# Nanobody replacements against a DUF4097 beta strand repeat protein

The binder covered a patch of loops, helix and strand on a DUF4097 family beta strand repeat-containing protein from Bacillales. This surface mixed charged side chains with small nonpolar ones and accessible backbone.

Target sequence, possibly one domain of the protein: MLLRLLFQAVLSKKLETKNDDIILSEVNIKGSVDASLSNGNIEVTKVAVDDALKLKTKNGDITGTVKGSYDVFRISSKASKGKNNLPEDKREGAKTLEVSSNNGDISLEFVD

Starting nanobody (VHH): EVQLVESGGGLVQAGGSLRLSCVASGISLSDSLVAWYRQPPGNERDWVATIYGDKTRYADSVKGRFTVSRDNAKNTLYLQMNSLEPEDTATYYCWDNGANIWGQGTLVTVSS

Predicted starting complex, target first:
């Protein structure tokens, strides 16, 4: 089952699924997003959060765009067996970005 | 019109204290993630402290010396800076995540 969120100004959201892709498109979250799944991809397009964006999958890729400048995020990321375009540990930033995949790639870009 | 205006900067001796203010107009700071950043002369802008609701976070370099707070009635963000060091010399900016705006900055110079 495909879980898609297209809402503006949504409150904090926790998303869990086992075998479905998670797609977040052009949403603005006043709090945090905590999205996790076991088998599937996480795709984000111009997702904005006020506090924390946490994306986790065991088997799949995490790709897309995050709204905001790179320098406003503290970043923790790990791609255990895949490629990762993010630093594993960037301690400085007003907001939090946590991203992990065991068996997949991480490719996130920052847009205004 | 949405504005953030910092004040309170100046020249202070090492070991001294200073309190910065950031007055917001056109937006409410009570609902936002707001932060202090600083830009040392000739360097990139560095994160200093964040307040969101009741939660505060600090860069390691200022933890224990700086305190961020907010007066919602005055729509004002504060930064109390104690035990100042020459390395704290910078232009200090406040930033509101919701509106993605910066103030003009206030200069703090710490002399040895």
């Amino acid at each position: 089952m495909l879980l898609r969120l297209l809402f503006q100004a949504v409150l904090s959201k926790k998303l869990e699924t086992k075998n479905d892709d998670i797609i977040l498109s052009e949403v603005n979250i006043k709090g945090s997003v905590d999205a996790s799944l076991s088998n599937g991809n996480i795709e984000v397009t111009k997702v904005a959060v006020d506090d924390a964006l946490k994306l986790k999958t065991k088997n799949g890729d995490i790709t897309g765009t995050v709204k905001g400048s790179y320098d406003v995020f503290r970043i923790s990321s790990k791609a255990s067996k895949g490629k990762n375009n993010l630093p594993e540990d960037k301690r400085e930033g007003a907001k939090t970005l946590e991203v992990s995949s065991n068996n997949g790639d991480i490719s996130l870009e920052f847009v205004d | 019109e949405v504005q953030l205006v910092e004040s309170g900067g100046g020249l202070v001796q090492a070991g001294g204290s200073l309190r910065l203010s950031c007055v917001a107009s056109g937006i409410s700071l009570s609902d936002s993630l707001v932060a202090w950043y600083r830009q040392p002369p000739g360097n990139e802008r560095d994160w200093v402290a964040t307040i969101y609701g009741d939660k505060t976070r600090y860069a390691d370099s200022v933890k224990g010396r700086f305190t961020v707070s907010r007066d919602n009635a005055k729509n004002t963000l504060y930064l109390q800076m104690n035990s100042l060091e020459p390395e704290d010399t910078a232009t200090y900016y406040c930033w509101d995540n919701g509106a993605n705006i910066w103030g003009q900055g206030t200069l703090v110079t710490v002399s040895s």

All structures and binding outcomes here were computed, not measured. Numbering ran sequentially along each chain, without an antibody scheme.

In the starting model, the binder's Leu33, Tyr37, Trp47, Thr50, Arg57 and Trp95 gathered around target Ala94. Binder Tyr52 and Asn97 met the acidic loop carrying target Asp50. Each mutant was made from, and compared with, the best design so far, called the reference.

## CDR3 and CDR2 around target Asp50 and Ala94

For this binder, arginine in place of Asn97 was predicted to hinder binding. The CDR3 asparagine had hydrogen-bonded to target Asp50 and Lys95, whereas the mutant could not be placed reliably. Arginine can pair with aspartate, but its length and the neighbouring lysine's positive charge may have counted against it.

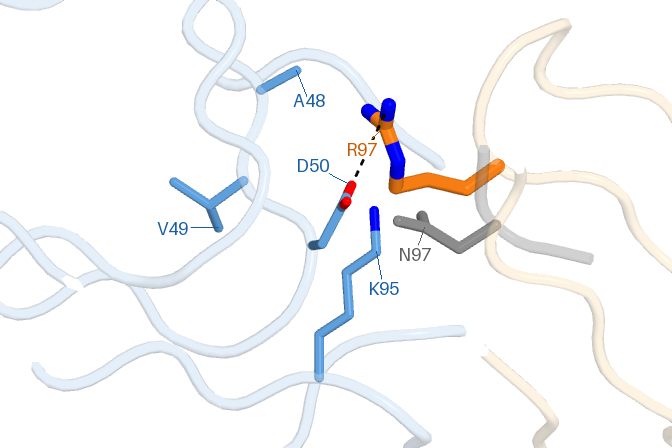
Arginine (orange) in place of binder Asn97 (gray), with target Ala48, Val49, Asp50 and Lys95 in blue. Only one of the repeated predictions is pictured each time, with dashes for its possible hydrogen bonds; only those that persist from model to model count as bonds in the text.

Tyrosine in place of Arg57 lowered the predicted affinity. This CDR2 arginine had hydrogen-bonded to the backbone of target Gly93 and Ala94, despite lying near the positive target Arg74. The mutant had no dependable binding geometry, suggesting that those bonds were worth more than relief from charge repulsion.

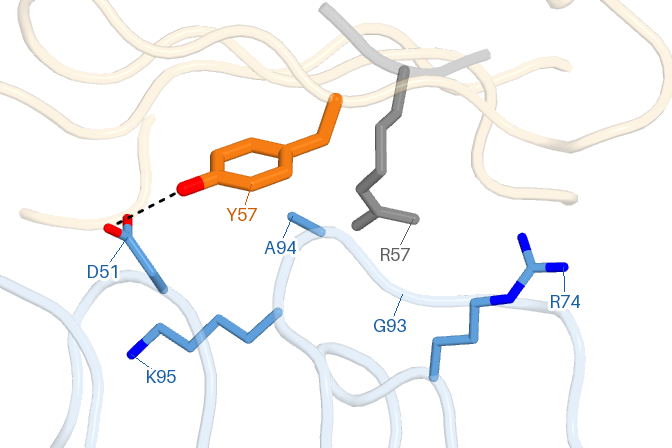
Tyrosine in place of binder Arg57, with target Arg74, Gly93 and Ala94.

With tyrosine in place of Trp95, serine in place of Asn97 and phenylalanine in place of Gly98, the modelled interaction was disfavoured. In CDR3, the tryptophan had rested against target Val72, Ala94 and Lys95, the asparagine had supplied hydrogen bonds, and the glycine had made no lasting contact. No clear complex emerged, and the loss could not be assigned to one replacement.

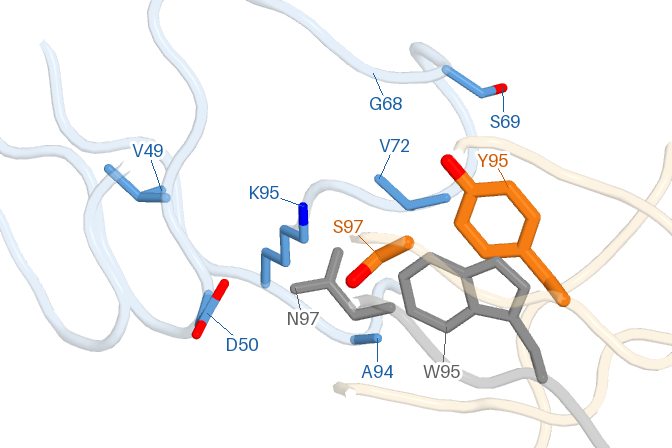
Tyrosine and serine in place of binder Trp95 and Asn97, with target Asp50, Val72, Ala94 and Lys95.

The computed outcome of glutamine in place of Asn97 was a loss of engagement. Glutamine kept the amide but added a methylene, which may have put it out of register with target Asp50 and Lys95. The mutant's position was too uncertain to confirm this.

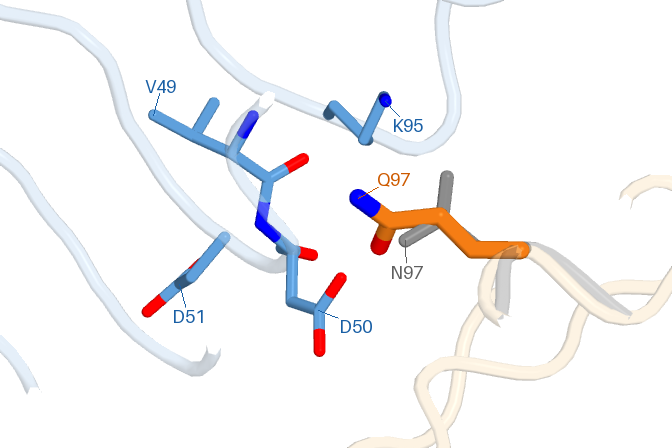
Glutamine in place of binder Asn97, overlaid on the reference pose beside target Asp50 and Lys95.

With lysine in place of Arg57, the binder was expected to bind less avidly. It found no settled orientation even though the charge was conserved. The bonds to the backbone of target Gly93 and Ala94 probably depended on arginine's reach and its flat guanidinium group, which offers several donors.

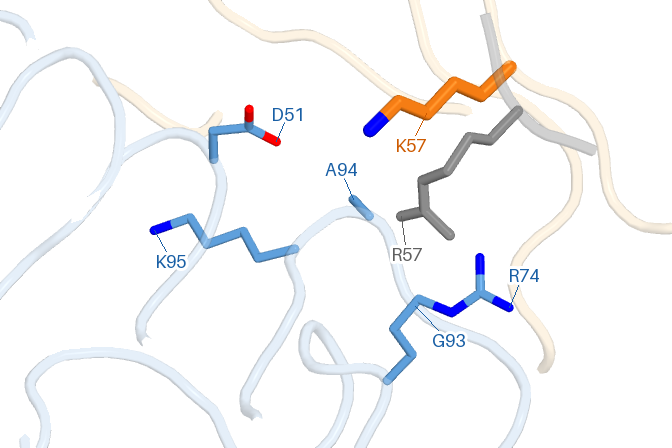
Lysine in place of binder Arg57, with target Arg74, Gly93 and Ala94.

Tryptophan in place of Arg57 hindered predicted binding. Its contacts could not be established, but a rigid indole with one donor seemed a poor substitute for arginine along the target backbone. The starting design remained the reference.

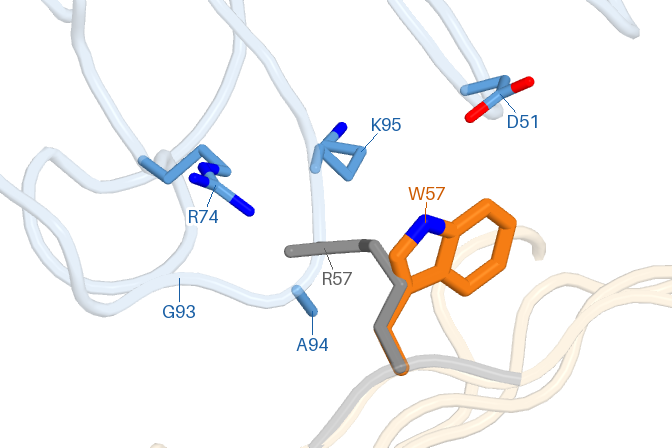
Tryptophan in place of binder Arg57, overlaid on the reference pose beside target Arg74, Gly93 and Ala94.

Aspartate in place of Tyr52 reduced the computed affinity. The CDR2 tyrosine had hydrogen-bonded to the backbone of target Lys30 and lain against target Asp50 and Asp51. The mutant did not dock convincingly, plausibly because it removed the ring and brought a negative charge toward two others.

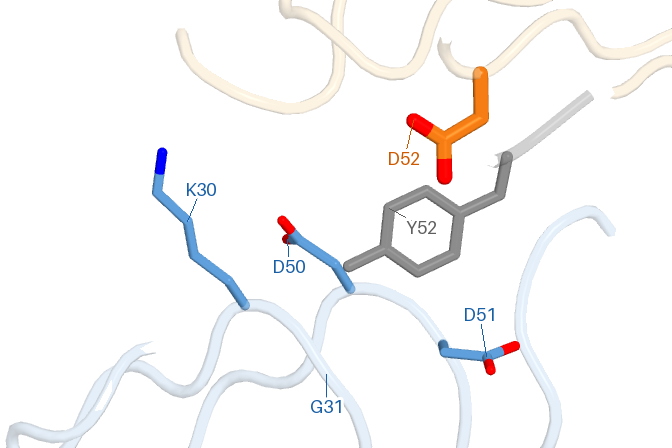
Aspartate in place of binder Tyr52, with target Lys30, Asp50 and Asp51.

With serine in place of Asn97, interaction with the target was predicted to be strongly favoured. Serine kept a hydrogen bond to target Lys95, while settling against target Asp50 and bonding to its backbone. Binder Leu33 also gained contact with target Asp51. The shorter polar side chain may have let CDR3 fit the acidic loop more closely. This mutant became the reference.

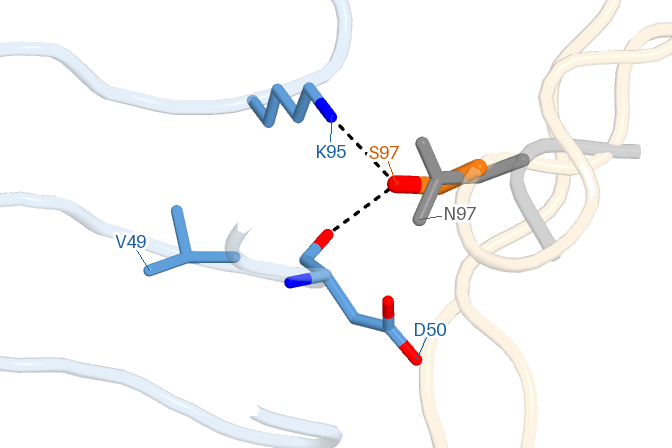
Serine in place of binder Asn97, with target Val49, Asp50 and Lys95.

## The pocket around target Ala94 and the interface rim

The modelled outcome of leucine in place of Thr50, asparagine in place of Tyr52 and phenylalanine in place of Arg57 was a large loss. In the reference, these CDR2 residues had respectively touched target Ala94, leaned on target Asp51 and bonded to the target backbone. The mutant gave no trustworthy complex, and with all three contacts disturbed, their shares could not be separated.

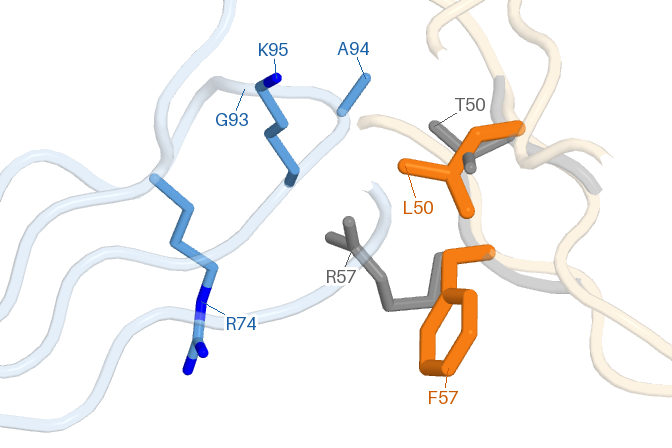
Phenylalanine and leucine in place of binder Arg57 and Thr50, overlaid on the reference pose beside target Arg74, Gly93 and Ala94.

With lysine in place of Leu33, glycine in place of Ala59 and phenylalanine in place of Trp95, the binder was expected to bind far less avidly. The CDR1 leucine had contacted target Asp51, Ala94 and Lys95, the tryptophan had covered target Val72, Ala94 and Lys95, and the CDR2 alanine had only grazed target Glu92. A new positive charge near target Lys95 was one possible cause, but it was not isolated and the mutant's placement stayed unresolved.

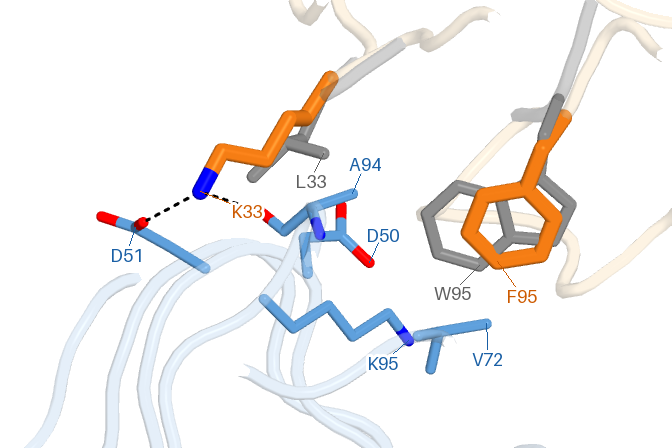
Lysine and phenylalanine in place of binder Leu33 and Trp95, with target Asp51, Val72, Ala94 and Lys95.

For this binder, glycine in place of Thr50 greatly hindered modelled binding. Threonine had sat against target Ala94, and without it no well-defined complex formed. Removing the side chain may have left a gap beside the target's methyl group or loosened the binder's strand.

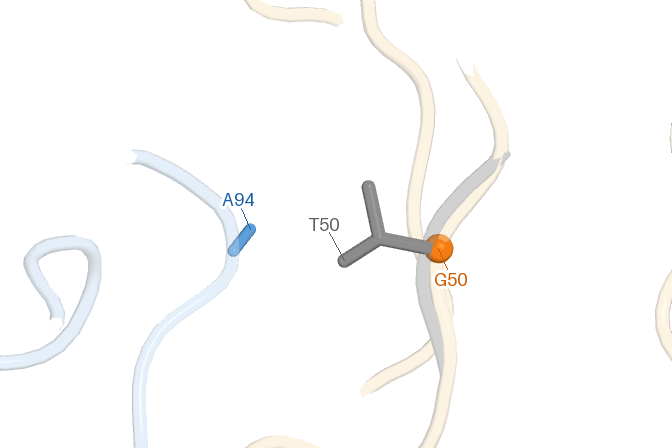
Glycine in place of binder Thr50, overlaid on the reference pose beside target Ala94.

Tyrosine in place of Asn100 lowered the predicted affinity. The CDR3 asparagine had only brushed target Asp112. Tyrosine lay against target Gly68 and Val72 and hydrogen-bonded to both the side chain and backbone of target Ser69. These added contacts did not explain the loss, and the replacement was dropped.

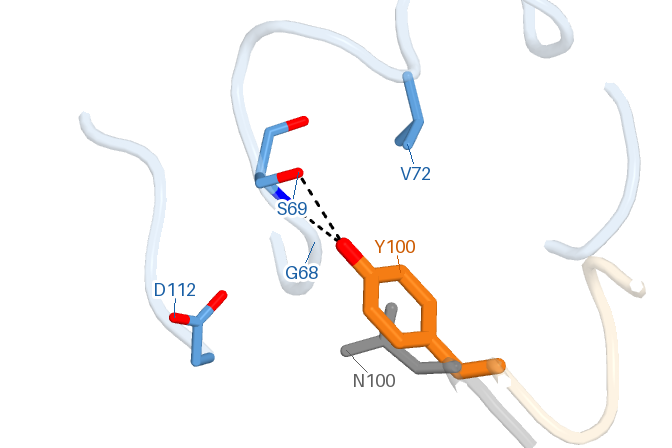
Tyrosine in place of binder Asn100, with target Gly68, Ser69, Val72 and Asp112.

With lysine in place of Gly53, alanine in place of Ser97 and arginine in place of Gly98, the computed interaction was strongly disfavoured. The CDR2 glycine had had no steady partner, and the CDR3 glycine had scarcely reached target Asp50. Alanine removed the hydroxyl that had bonded to target Lys95. That loss, or the two long cationic side chains, could have explained why no reliable arrangement was found.

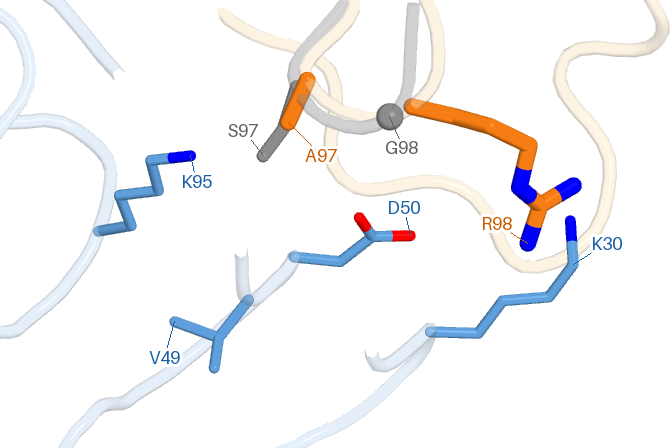
Alanine and arginine in place of binder Ser97 and Gly98, overlaid on the reference pose beside target Lys30, Asp50 and Lys95.

The predicted outcome of aspartate in place of Thr50 was a large loss of engagement. No contacts could be assigned with confidence, but burying a carboxylate against target Ala94 would probably have been costly. Together with the glycine result, this suggested a need for a compact, uncharged side chain that filled the space.

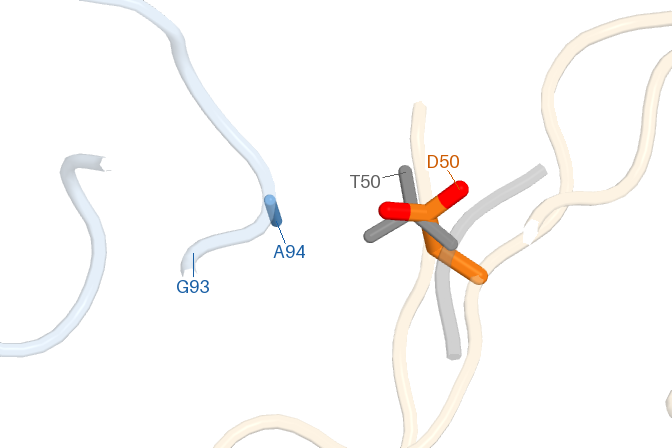
Aspartate in place of binder Thr50, with target Gly93 and Ala94.

## CDR3 and CDR1 between target Val72 and Asp50

With tyrosine in place of Trp95, the binder was expected to bind more avidly. Tryptophan had spanned target Val72, Ala94 and Lys95, whereas tyrosine touched only the valine, and binder Tyr37 lost its own contact with that valine. The reduced packing did not account for the gain, though a smaller ring may have been easier to accommodate. The new reference carried Tyr95 and Ser97.

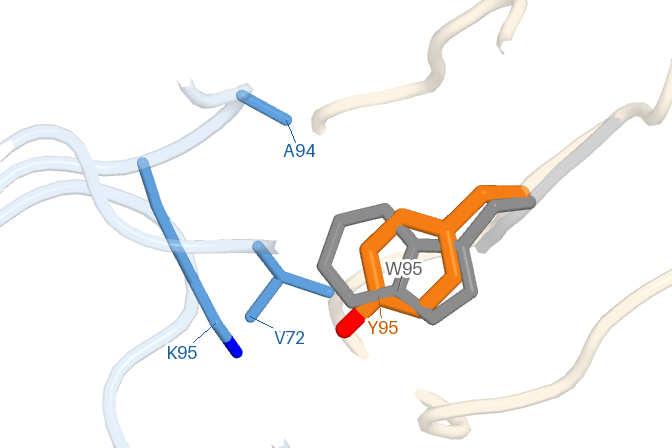
Tyrosine in place of binder Trp95, with target Val72, Ala94 and Lys95.

Serine in place of Tyr52, serine in place of Tyr95 and asparagine in place of Ser97 together severely hindered predicted binding. They removed the rings lying against target Asp51 and Val72 and reversed the earlier replacement beside target Asp50. Any of the three might have left the binder without a definite seat on the target.

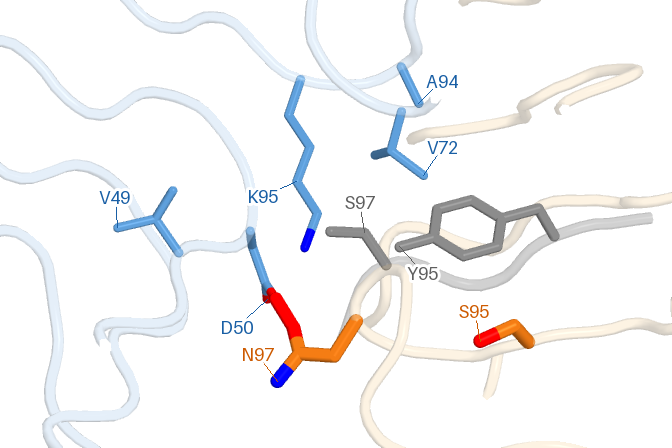
Asparagine and serine in place of binder Ser97 and Tyr95, with target Asp50, Val72 and Lys95.

Glycine in place of Ser30, asparagine in place of Val34 and phenylalanine in place of Gly98 raised the computed affinity. Where glycine had hardly met the target, phenylalanine rested on target Lys30 and bonded through its backbone to target Asp50. That aspartate also gained hydrogen bonds from binder Ser32, Ser97 and the Leu33 backbone. All three replacements were carried forward.

Neither replaced CDR1 position made steady target contact before or after, yet phenylalanine could not take sole credit. Binder Tyr95, Ser97 and Phe98 had fared worse than the start when combined earlier without the CDR1 pair. One or both of that pair may therefore have acted indirectly, perhaps by reshaping the loop.

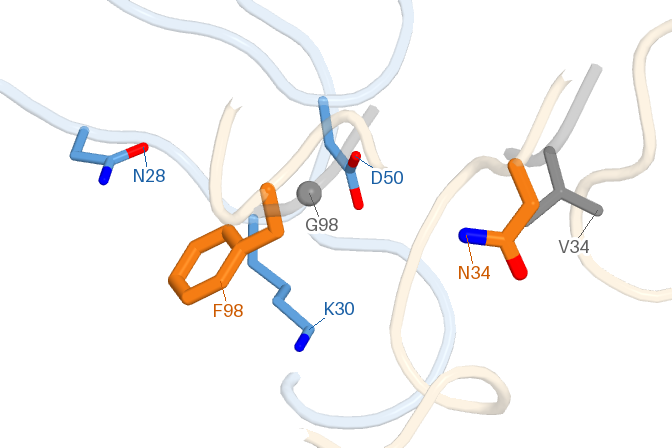
Phenylalanine and asparagine in place of binder Gly98 and Val34, with target Asn28, Lys30 and Asp50.

With serine in place of Ala35, the modelled interaction was strongly disfavoured. This CDR1 alanine had made only glancing contact with target Ala94, too little to explain why the mutant lacked a credible binding mode. A hydroxyl may have been poorly tolerated in a tight, nonpolar space. Alanine was retained.

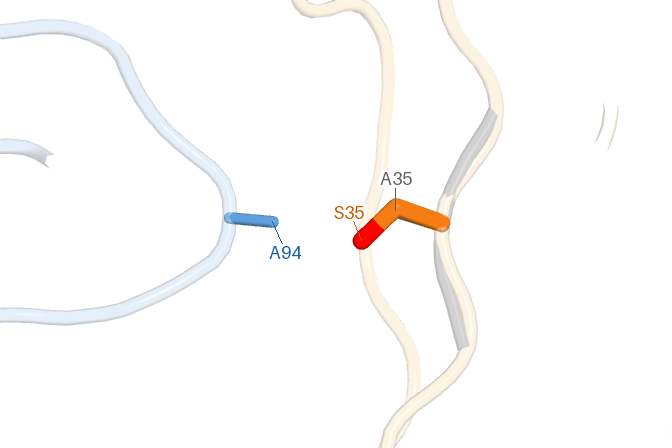
Serine in place of binder Ala35, overlaid on the reference pose beside target Ala94.

## The whole interface

The best design overall carried Gly30, Asn34, Tyr95, Ser97 and Phe98. It was predicted to bind far better than the start, with moderate confidence in the modelled interface.

Final sequence: EVQLVESGGGLVQAGGSLRLSCVASGISLGDSLNAWYRQPPGNERDWVATIYGDKTRYADSVKGRFTVSRDNAKNTLYLQMNSLEPEDTATYYCYDSFANIWGQGTLVTVSS

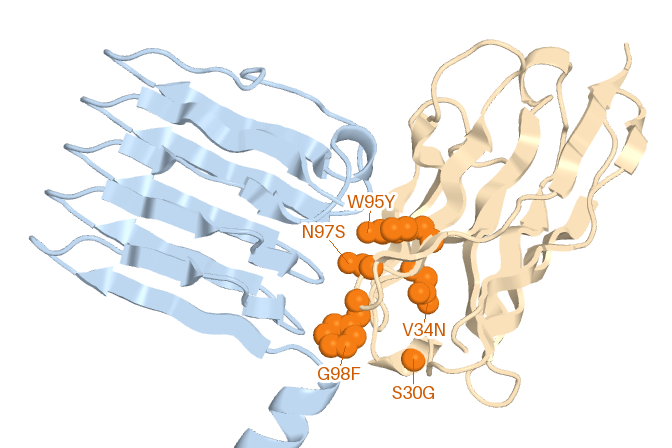
The whole final complex, with the target pale blue, the binder pale orange and side chains that differ from the start as orange spheres.

The predictions favoured a binder that held two target loops. Around target Gly93 and Ala94, this meant nonpolar packing from binder Leu33, Tyr37 and Trp47, with Tyr37 and Arg57 bonding to the target backbone, although Tyr37 and Trp47 were never varied. Nearby, binder Ala35 and Thr50 were best left as they were. Around target Asp50, the predictions favoured a small hydroxyl side chain at binder position 97, supported by hydrogen bonds from binder Ser32 and the backbones of Leu33 and Phe98.

Aromatic binder residues lined the surrounding surface: Tyr52 on target Asp51, Tyr95 on target Val72 and, alongside the CDR1 replacements, Phe98 on target Lys30. From the binder's framework, Arg45 formed a salt bridge with target Asp71 and Trp102 added packing on target Val72.

On the binder, the predictions argued against longer side chains at 97, lysine or aromatic rings at 57, aspartate at 50 or 52, glycine at 50, serine at 35 and tyrosine at 100. Overall they appeared to favour close fit and well-placed hydrogen bonds over added bulk or charge.